# Tuning a nanobody against a DUF4357 protein

The target is a DUF4357 domain-containing protein from Micrococcaceae, possibly just one domain of it: MNESSPAKGTTYYFRHRSCEMEGRLVGEQMLVAARSSARAAARPGAPETILSRRDRLISDGVAEVLGDRFVLKQDHIFTGPGLAVDLMNGGHVREPLKLWRDADGTSLHDIRTNE

The starting binder is a 126-residue nanobody: QVQLVESGGGLVQPGGSLRLSCAASGSISSINAMGWYRQAPGKQRELVAHITRLGFTNYADSVKGRFTISRDNAKNTVYLQMNSLKPEDTAVYYCNEAEIDWDGDFNLVVIGYRSWGQGTQVTVSS

This is the structural model for those sequences.
């Protein structure tokens, strides 16, 4: 059985600081793969909304804390690739679409600006 | 503390193949990378390969194209398939758990080591 997800859409990777994510666009939304992870501690100065939404993901069984990692237990659809970064990184990242890159290094930013 | 057990080493002729295994005796779910290192007599321990939780791999230039690291997430086991072996690959191979970050250029950076196996000897000799 061949993996069909890459054939249906491009896989993007976010690798920045402690955060490693794999995801695919679903319209404007971002489906982020299970086992994507970042450091459990949110970044200094993270907005309360980020902290509470991370807590909600844990209480809903979508994510868990393992040692010092915050880990998705299942595939999860975020409203968009920017929100996925905010929640998984535990704080804001400047120009996050430049850091979502496919296997060739092409970013979401690059693709959107070419139209 | 996770204990790591390497296996699969041995004596092989140049051009041969070996597959090393690294099995964890406890949970490694809290770490984001596993790796292989090697140390030849009279040399410093050097990186061979890393694999992250999501399958990103990083290889030393000296083994690219010949060695393949892989991970069986269900078994918490990491493998190193070594093909086209050369005498300079002779070393003790160590498995480890590594703590990693990513720099601003998508590069894997090792920021610490948590545990090491005891090593398995690979000898490539005619």
């Amino acid at each position: 059985m061949n993996e069909s997800s890459p054939a249906k859409g491009t896989t993007y990777y976010f690798r920045h600081r402690s955060c490693e994510m794999e995801g695919r666009l679903v319209g404007e939304q971002m489906l982020v793969a299970a086992r994507s992870s970042a450091r459990a501690a949110a970044r200094p100065g993270a907005p309360e909304t980020i902290l509470s939404r991370r807590d909600r993901l844990i209480s809903d069984g979508v994510a868990e804390v393992l040692g010092d990692r915050f880990v998705l237990k299942q595939d999860h659809i975020f409203t968009g690739p920017g929100l996925a970064v905010d929640l998984m990184n535990g704080g804001h990242v400047r120009e996050p679409l430049k850091l979502w890159r496919d296997a060739d290094g092409t970013s979401l930013h690059d693709i959107r600006t070419n139209e | 503390q996770v204990q790591l057990v390497e296996s699969g080493g041995g004596l092989v002729q140049p051009g041969g193949s070996l597959r090393l295994s690294c099995a964890a005796s406890g949970s490694i779910s809290s770490i984001n990378a596993m790796g292989w290192y090697r140390q030849a007599p009279g040399k410093q321990r050097e990186l061979v390969a890393h694999i992250t939780r999501l399958g990103f791999t990083n290889y030393a230039d000296s083994v690219k194209g010949r060695f393949t690291i892989s991970r069986d997430n269900a078994k918490n086991t990491v493998y190193l398939q070594m093909n086209s072996l050369k005498p300079e690959d002779t070393a003790v191979y160590y498995c480890n758990e590594a703590e990693i970050d990513w720099d601003g250029d998508f590069n894997l950076v090792v920021i610490g080591y948590r545990s090491w196996g005891q090593g398995t000897q690979v000898t490539v000799s005619s």

Numbering runs sequentially along each chain, not by an antibody scheme. The site spans target strand residues such as R15, E20, R35, R39 and R69, plus loops around R17, D68 and R101. The nanobody meets it with all three of its binding loops, CDR1, CDR2 and CDR3.

All structures and binding effects here come from a prediction model, not from experiments. Each step makes replacements in the binder and is compared with the reference, the best design so far.

1. What does L54->F/E99->D/R114->K do? Binder L54, in CDR2, rests against target E20, M21, R35 and S36. In CDR3, E99 sits near the target's similarly charged D68, with which R114 forms a salt bridge. The variant ranks far lower, and the model cannot place it reliably. Both CDR3 replacements keep their charge, so shape or reach may be the trouble.

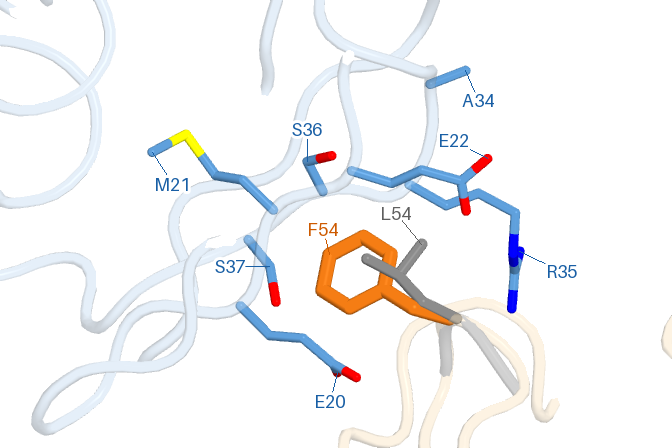
L54->F overlaid on the reference pose by target E20, M21, R35 and S36, with old side chains gray, new ones orange and target residues blue. Only one of the repeated predictions is pictured each time, with dashes for its possible hydrogen bonds; a bond that most other predictions lack is treated as absent in the text.

2. How does L54->V/G104->D fare? It shortens the leucine lying over target E20 and M21 and adds an acid where CDR3 grazes target R101. The result is a large predicted loss, with no dependable binding geometry. Valine may fall short of the surface, or the loop may need glycine's flexibility.

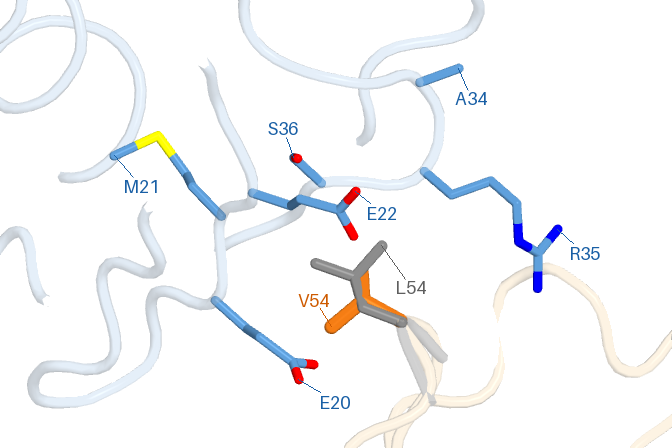
L54->V overlaid on the reference pose, with target E20, M21, R35 and S36.

3. What if the pairing is L54->V/F106->Y? Besides trimming the same leucine, this adds a hydroxyl to the CDR3 ring that leans on target Y13, R15 and R101. Predicted binding is much weaker, and the placement is uncertain. The valine shared with step 2 is a suspect, though the tyrosine cannot be cleared.

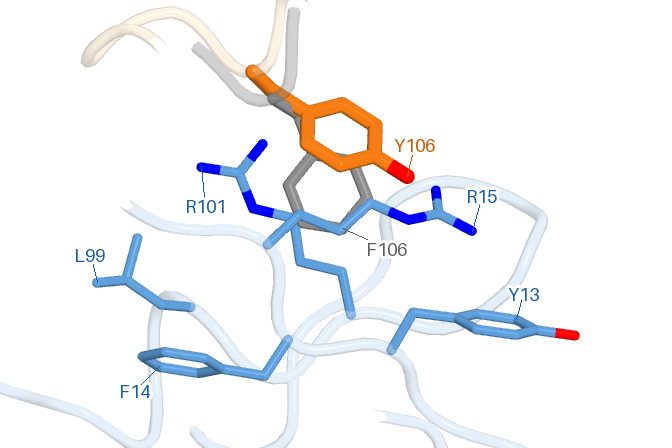
F106->Y overlaid on the reference pose, with target Y13, R15 and R101.

4. Where does R53->L/L54->F/D101->G lead? Binder R53 touches target V71 near the positive R35, and L54 lies against that same arginine. Binder D101 contacts target R17 and pairs with R39. The design ranks far lower and has no trustworthy pose. Any relief from charge repulsion is perhaps outweighed by a bulkier residue 54 and the removal of a salt bridge.

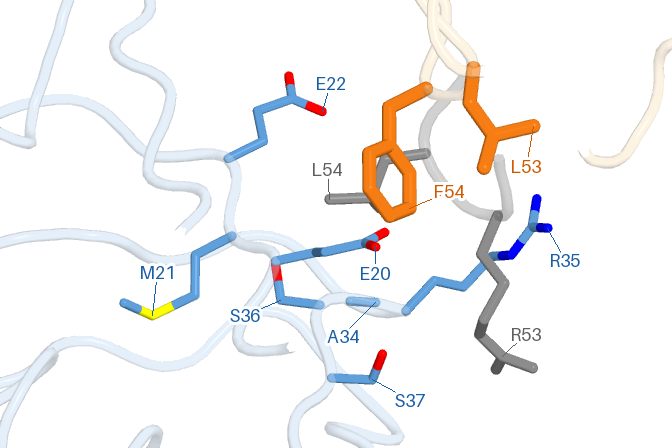
L54->F and R53->L, with target E20, M21, R35 and S37.

5. What comes of S29->A/D101->V/W102->Y? S29, in CDR1, only brushes target L66, while binder D101 pairs with target R39. Binder W102 covers target R15, H16 and E20 and makes a backbone-to-backbone hydrogen bond with R17. A large predicted loss follows, leaving the complex poorly defined. Giving up an acid and a broad ring beside these arginines probably matters more than the serine.

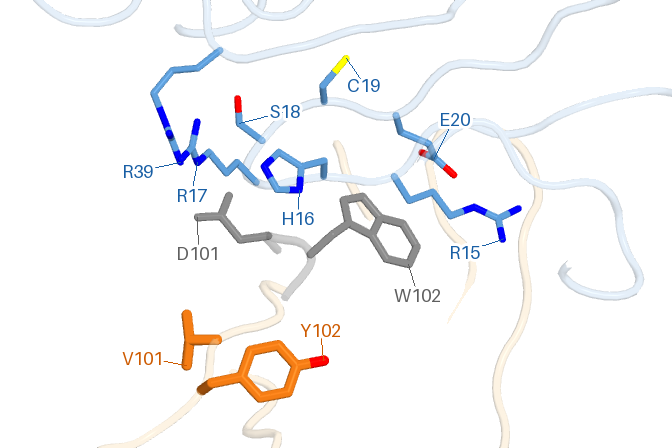
W102->Y and D101->V overlaid on the reference pose, with target R15, H16, R17, E20 and R39.

6. How does CDR2 respond to R53->K/L54->W? The binder's arginine lies against target V71, and its leucine against E20, M21, R35 and S36. This variant ranks far lower, with no reliable fit. Lysine keeps the positive charge near target R35, while tryptophan may be too large for the leucine's place.

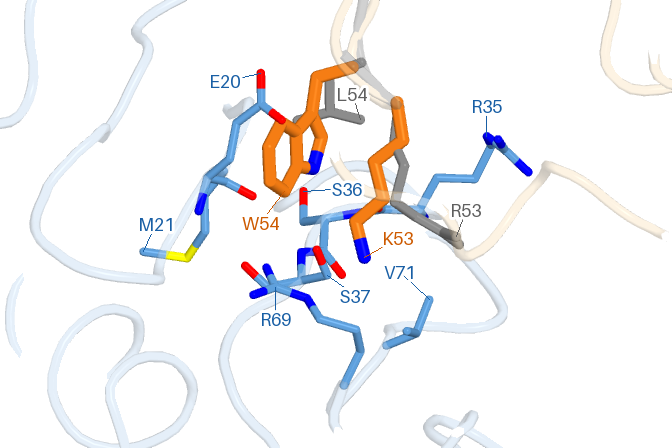
L54->W and R53->K overlaid on the reference pose, with target E20, R35, S36 and V71.

7. What about F56->N/G104->S? The ring of binder F56, in CDR2, rests on target R15, and G104 skims target R101. Predicted binding is far weaker, and the model settles on no clear arrangement. Aromatic faces suit arginine's flat, charged end, so asparagine may give up a useful contact, although the serine could also contribute.

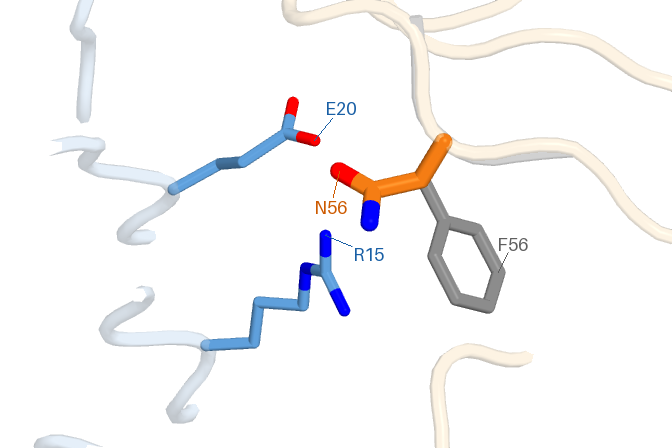
F56->N overlaid on the reference pose, with target R15 and E20.

8. What is the effect of S29->G/F56->T/F106->I? Binder S29 is at the fringe near target L66. Both phenylalanines touch target R15, and F106 also reaches Y13 and R101. The predicted loss is large, and the pose is unresolved. Removing both rings from around R15 is a plausible cause, but neither replacement is tested alone.

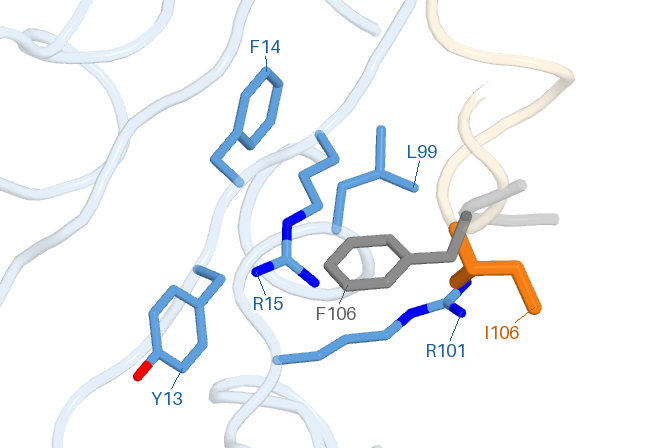
F106->I overlaid on the reference pose, with target Y13, R15 and R101.

9. How does F56->N/E99->P/G104->A compare? It replaces the ring on target R15, the acid near target D68 and the glycine by target R101. It ranks far lower, again without a credible placement. Proline and alanine may restrict CDR3, and the missing ring echoes step 7. The reference remains the starting design.

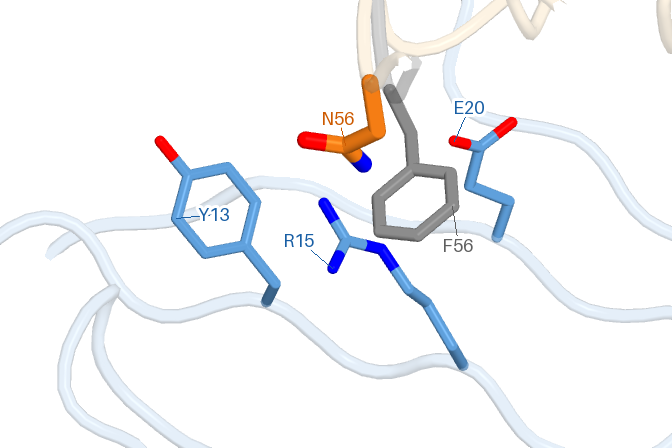
F56->N overlaid on the reference pose, with target Y13, R15 and E20.

10. What happens with F106->R/L108->Y? Binder F106 lies against target Y13, R15 and R101, whereas L108 has no consistent contact. The variant ranks higher and becomes the reference. Binder R106 donates a hydrogen bond to the backbone of target A103, despite sitting near the positive R15, and Y108 makes no lasting contact. Binder D105 gains a salt bridge and a backbone hydrogen bond to target R15, and L54 gains a backbone hydrogen bond to target E20, while binder D101 loses its pairing with R39. The loops may be seating better, though the credit cannot be split between the replacements.

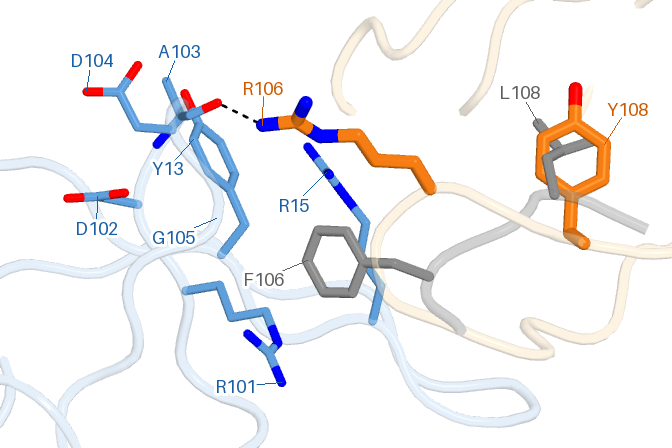
F106->R and L108->Y, with target Y13, R15, R101 and A103.

11. What does I100->V/D105->W/N107->S bring? Binder I100 grazes target R17, and N107 has no regular partner. Binder D105 touches target R101 and holds R15 through a salt bridge and a backbone hydrogen bond. This is a predicted gain, and all three replacements join the reference. Binder W105 gives up the salt bridge but keeps the backbone bond and spreads across target R101, A103, D104 and G105. V100 and S107 stay as peripheral as their predecessors. Broad coverage of the target loop is the likeliest explanation, although tryptophan is not tested alone.

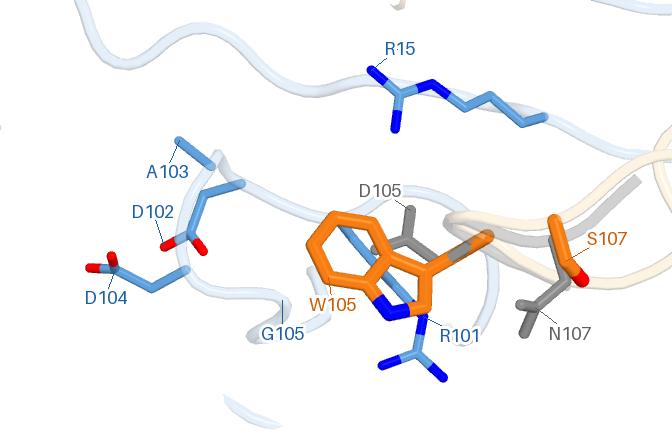
D105->W and N107->S, with target R15, R101, A103, D104 and G105.

12. How does the reference take E99->K/G104->I/R114->N? Binder E99 now forms a salt bridge with target R39 while staying near D68. G104 lightly touches target R15, and R114 lightly touches D68. Predicted binding is much weaker, with no convincing pose. Lysine could complement D68, but it would put a positive charge by R39, and isoleucine may strain the loop.

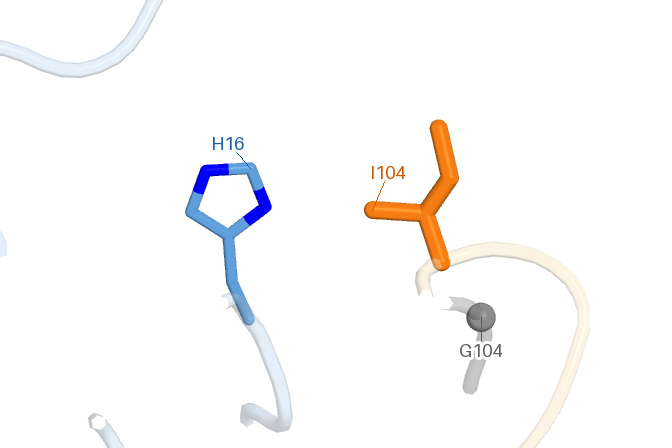
G104->I overlaid on the reference pose, with target H16.

13. What follows from T52->I/R53->S/G104->R? Binder T52 hydrogen-bonds to target E20, R53 lies on target S37 and V71 near R35, and G104 brushes R15. The design ranks lower and is set aside. I52 scarcely reaches E20, S53 takes over hydrogen bonding to it, and binder R104 finds no stable partner. The binder's framework residue N73 loses its hydrogen bond and packing with target R35, and binder D101 switches its salt bridge from R17 to R39. Serine may only partly make up for a looser CDR2 fit.

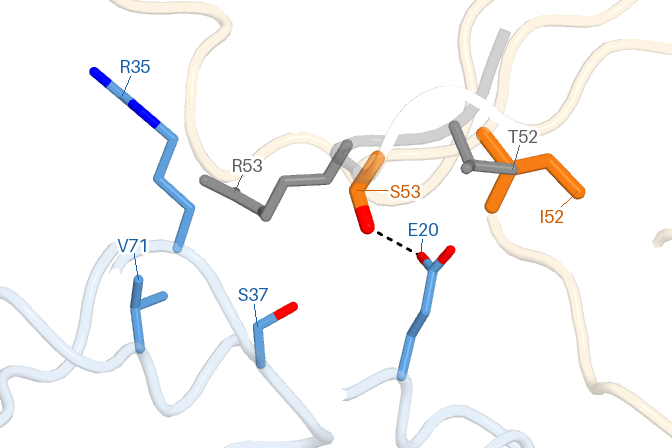
R53->S and T52->I, with target E20, R35, S37 and V71.

14. What about T52->V/E99->M/G104->L? Greasy side chains replace the hydroxyl bonded to target E20, the acid paired with target R39 and the glycine beside target R15. The predicted loss is large, and no pose can be trusted. Valine is about threonine's size but cannot supply its hydrogen bond, and methionine cannot form a salt bridge, so lost polar pairing is a reasonable guess.

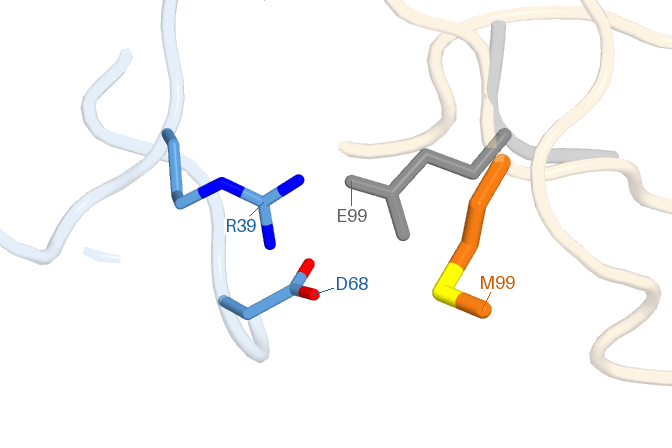
E99->M overlaid on the reference pose, with target R39 and D68.

15. Where does S29->H/L54->N/G55->Y land? Binder S29 and G55 just reach target L66 and E20, respectively. L54 nestles against target E20, M21, R35 and S36, with its backbone bonded to E20. The variant ranks far lower and cannot be positioned with confidence. Asparagine may be too polar for the leucine's place, and tyrosine may distort the CDR2 turn.

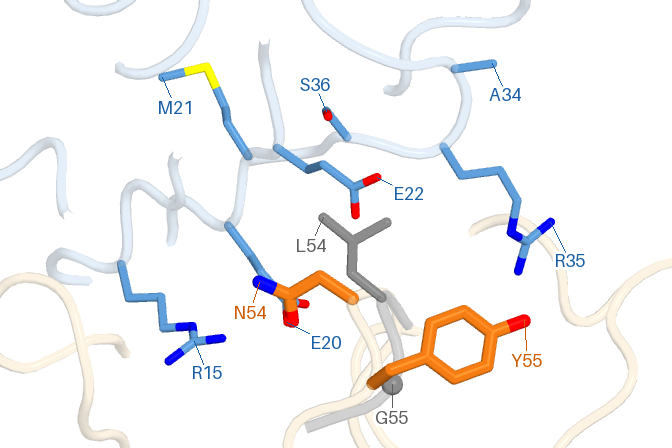
L54->N and G55->Y overlaid on the reference pose, with target R15, E20, M21 and R35.

16. What does F56->L/D101->N do? Binder F56 rests on target R15, and binder D101 now forms its salt bridge with target R17. Predicted binding is far weaker, and the geometry is uncertain. Leucine stays hydrophobic but has no ring, and asparagine keeps aspartate's shape without its charge. Either could weaken the hold on these arginines.

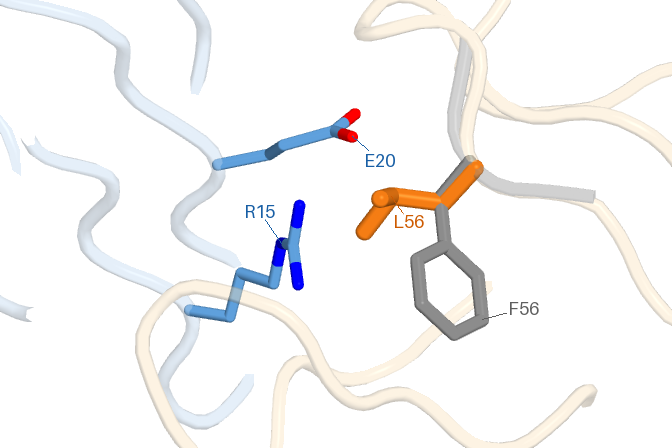
F56->L overlaid on the reference pose, with target R15 and E20.

17. How does CDR3 handle E99->N/W102->Y/W105->F? Binder E99 pairs with target R39, W102 lies along target R15, H16, R17 and E20, and W105 covers the target's R101 loop. The design ranks far lower. Y102 keeps the tryptophan's contacts and adds a hydrogen bond to E20. F105 keeps its backbone bond and picks up target Y13 and R15, but releases A103 and D104. N99 only grazes target D68, and the salt bridges to R39 and R17 both disappear. Those lost pairings and the reduced loop coverage probably outweigh the additions.

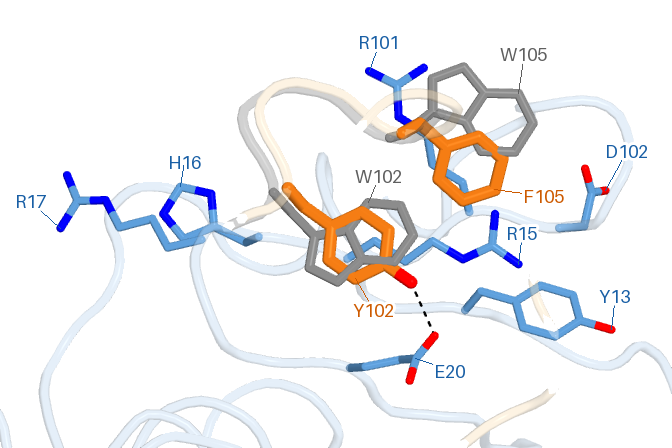
W102->Y and W105->F, with target Y13, R15, H16, R17, E20 and R101.

18. What results from L54->V/F56->M? Binder L54 sits against target E20, M21, R35 and S36, and F56 against R15. The outcome is a large predicted loss. Both new side chains make only glancing contact with R15. The hydrogen bonds from binder T52 to E20 and from N73 to R35 vanish, although W102 gains one to E20. CDR2 appears to slide off its patch, suggesting that the original pair helps seat it.

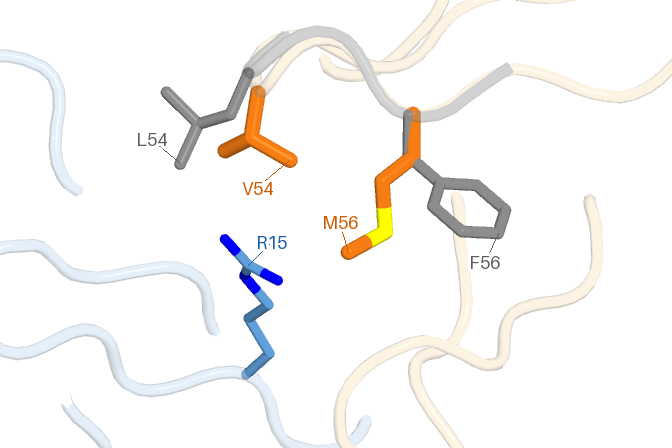
L54->V and F56->M, with the old binder laid onto the new pose by target R15.

The best design is the one from step 11, carrying I100->V/D105->W/F106->R/N107->S/L108->Y. It ranks far higher than the start, though its modelled interface is only moderately confident.

Its sequence is: QVQLVESGGGLVQPGGSLRLSCAASGSISSINAMGWYRQAPGKQRELVAHITRLGFTNYADSVKGRFTISRDNAKNTVYLQMNSLKPEDTAVYYCNEAEVDWDGWRSYVVIGYRSWGQGTQVTVSS

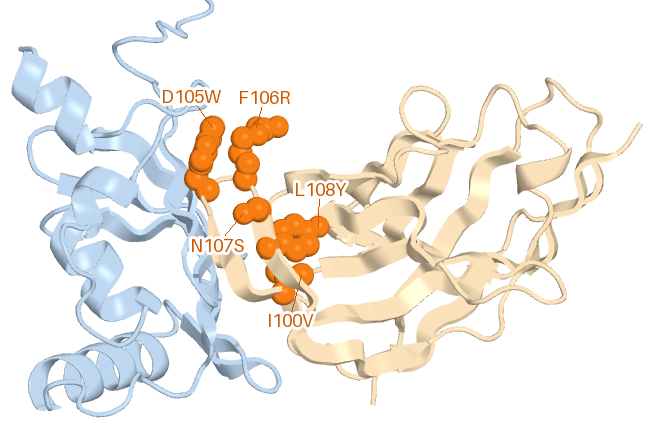
The final complex, with the target pale blue, the binder pale orange and side chains that differ from the start as orange spheres.

So what does this target want? Since replacements always come in groups, preferences at single positions are inferences. In CDR2, the predictions favor a hydroxyl at binder position 52 for target E20, a leucine at 54 fitted against E20, M21, R35 and S36, and an aromatic ring at 56 against R15. Framework N73 adds a hydrogen bond to target R35.

In CDR3, they favor acids at binder positions 99 and 101 for target R39 and R17. They also favor tryptophans at 102 and 105, one lying along target R15 to R17 and the other covering the R101 loop, each secured by a backbone hydrogen bond. Arginine at 106 arrives with a predicted gain, but it is not among the main final contacts, so its role is less clear.

The predictions argue against resizing binder L54, removing the ring at 56, neutralizing the CDR3 acids or shrinking the tryptophans. Binder G104 also seems best left alone: it contacts little, yet every variant that gives it a side chain ranks lower.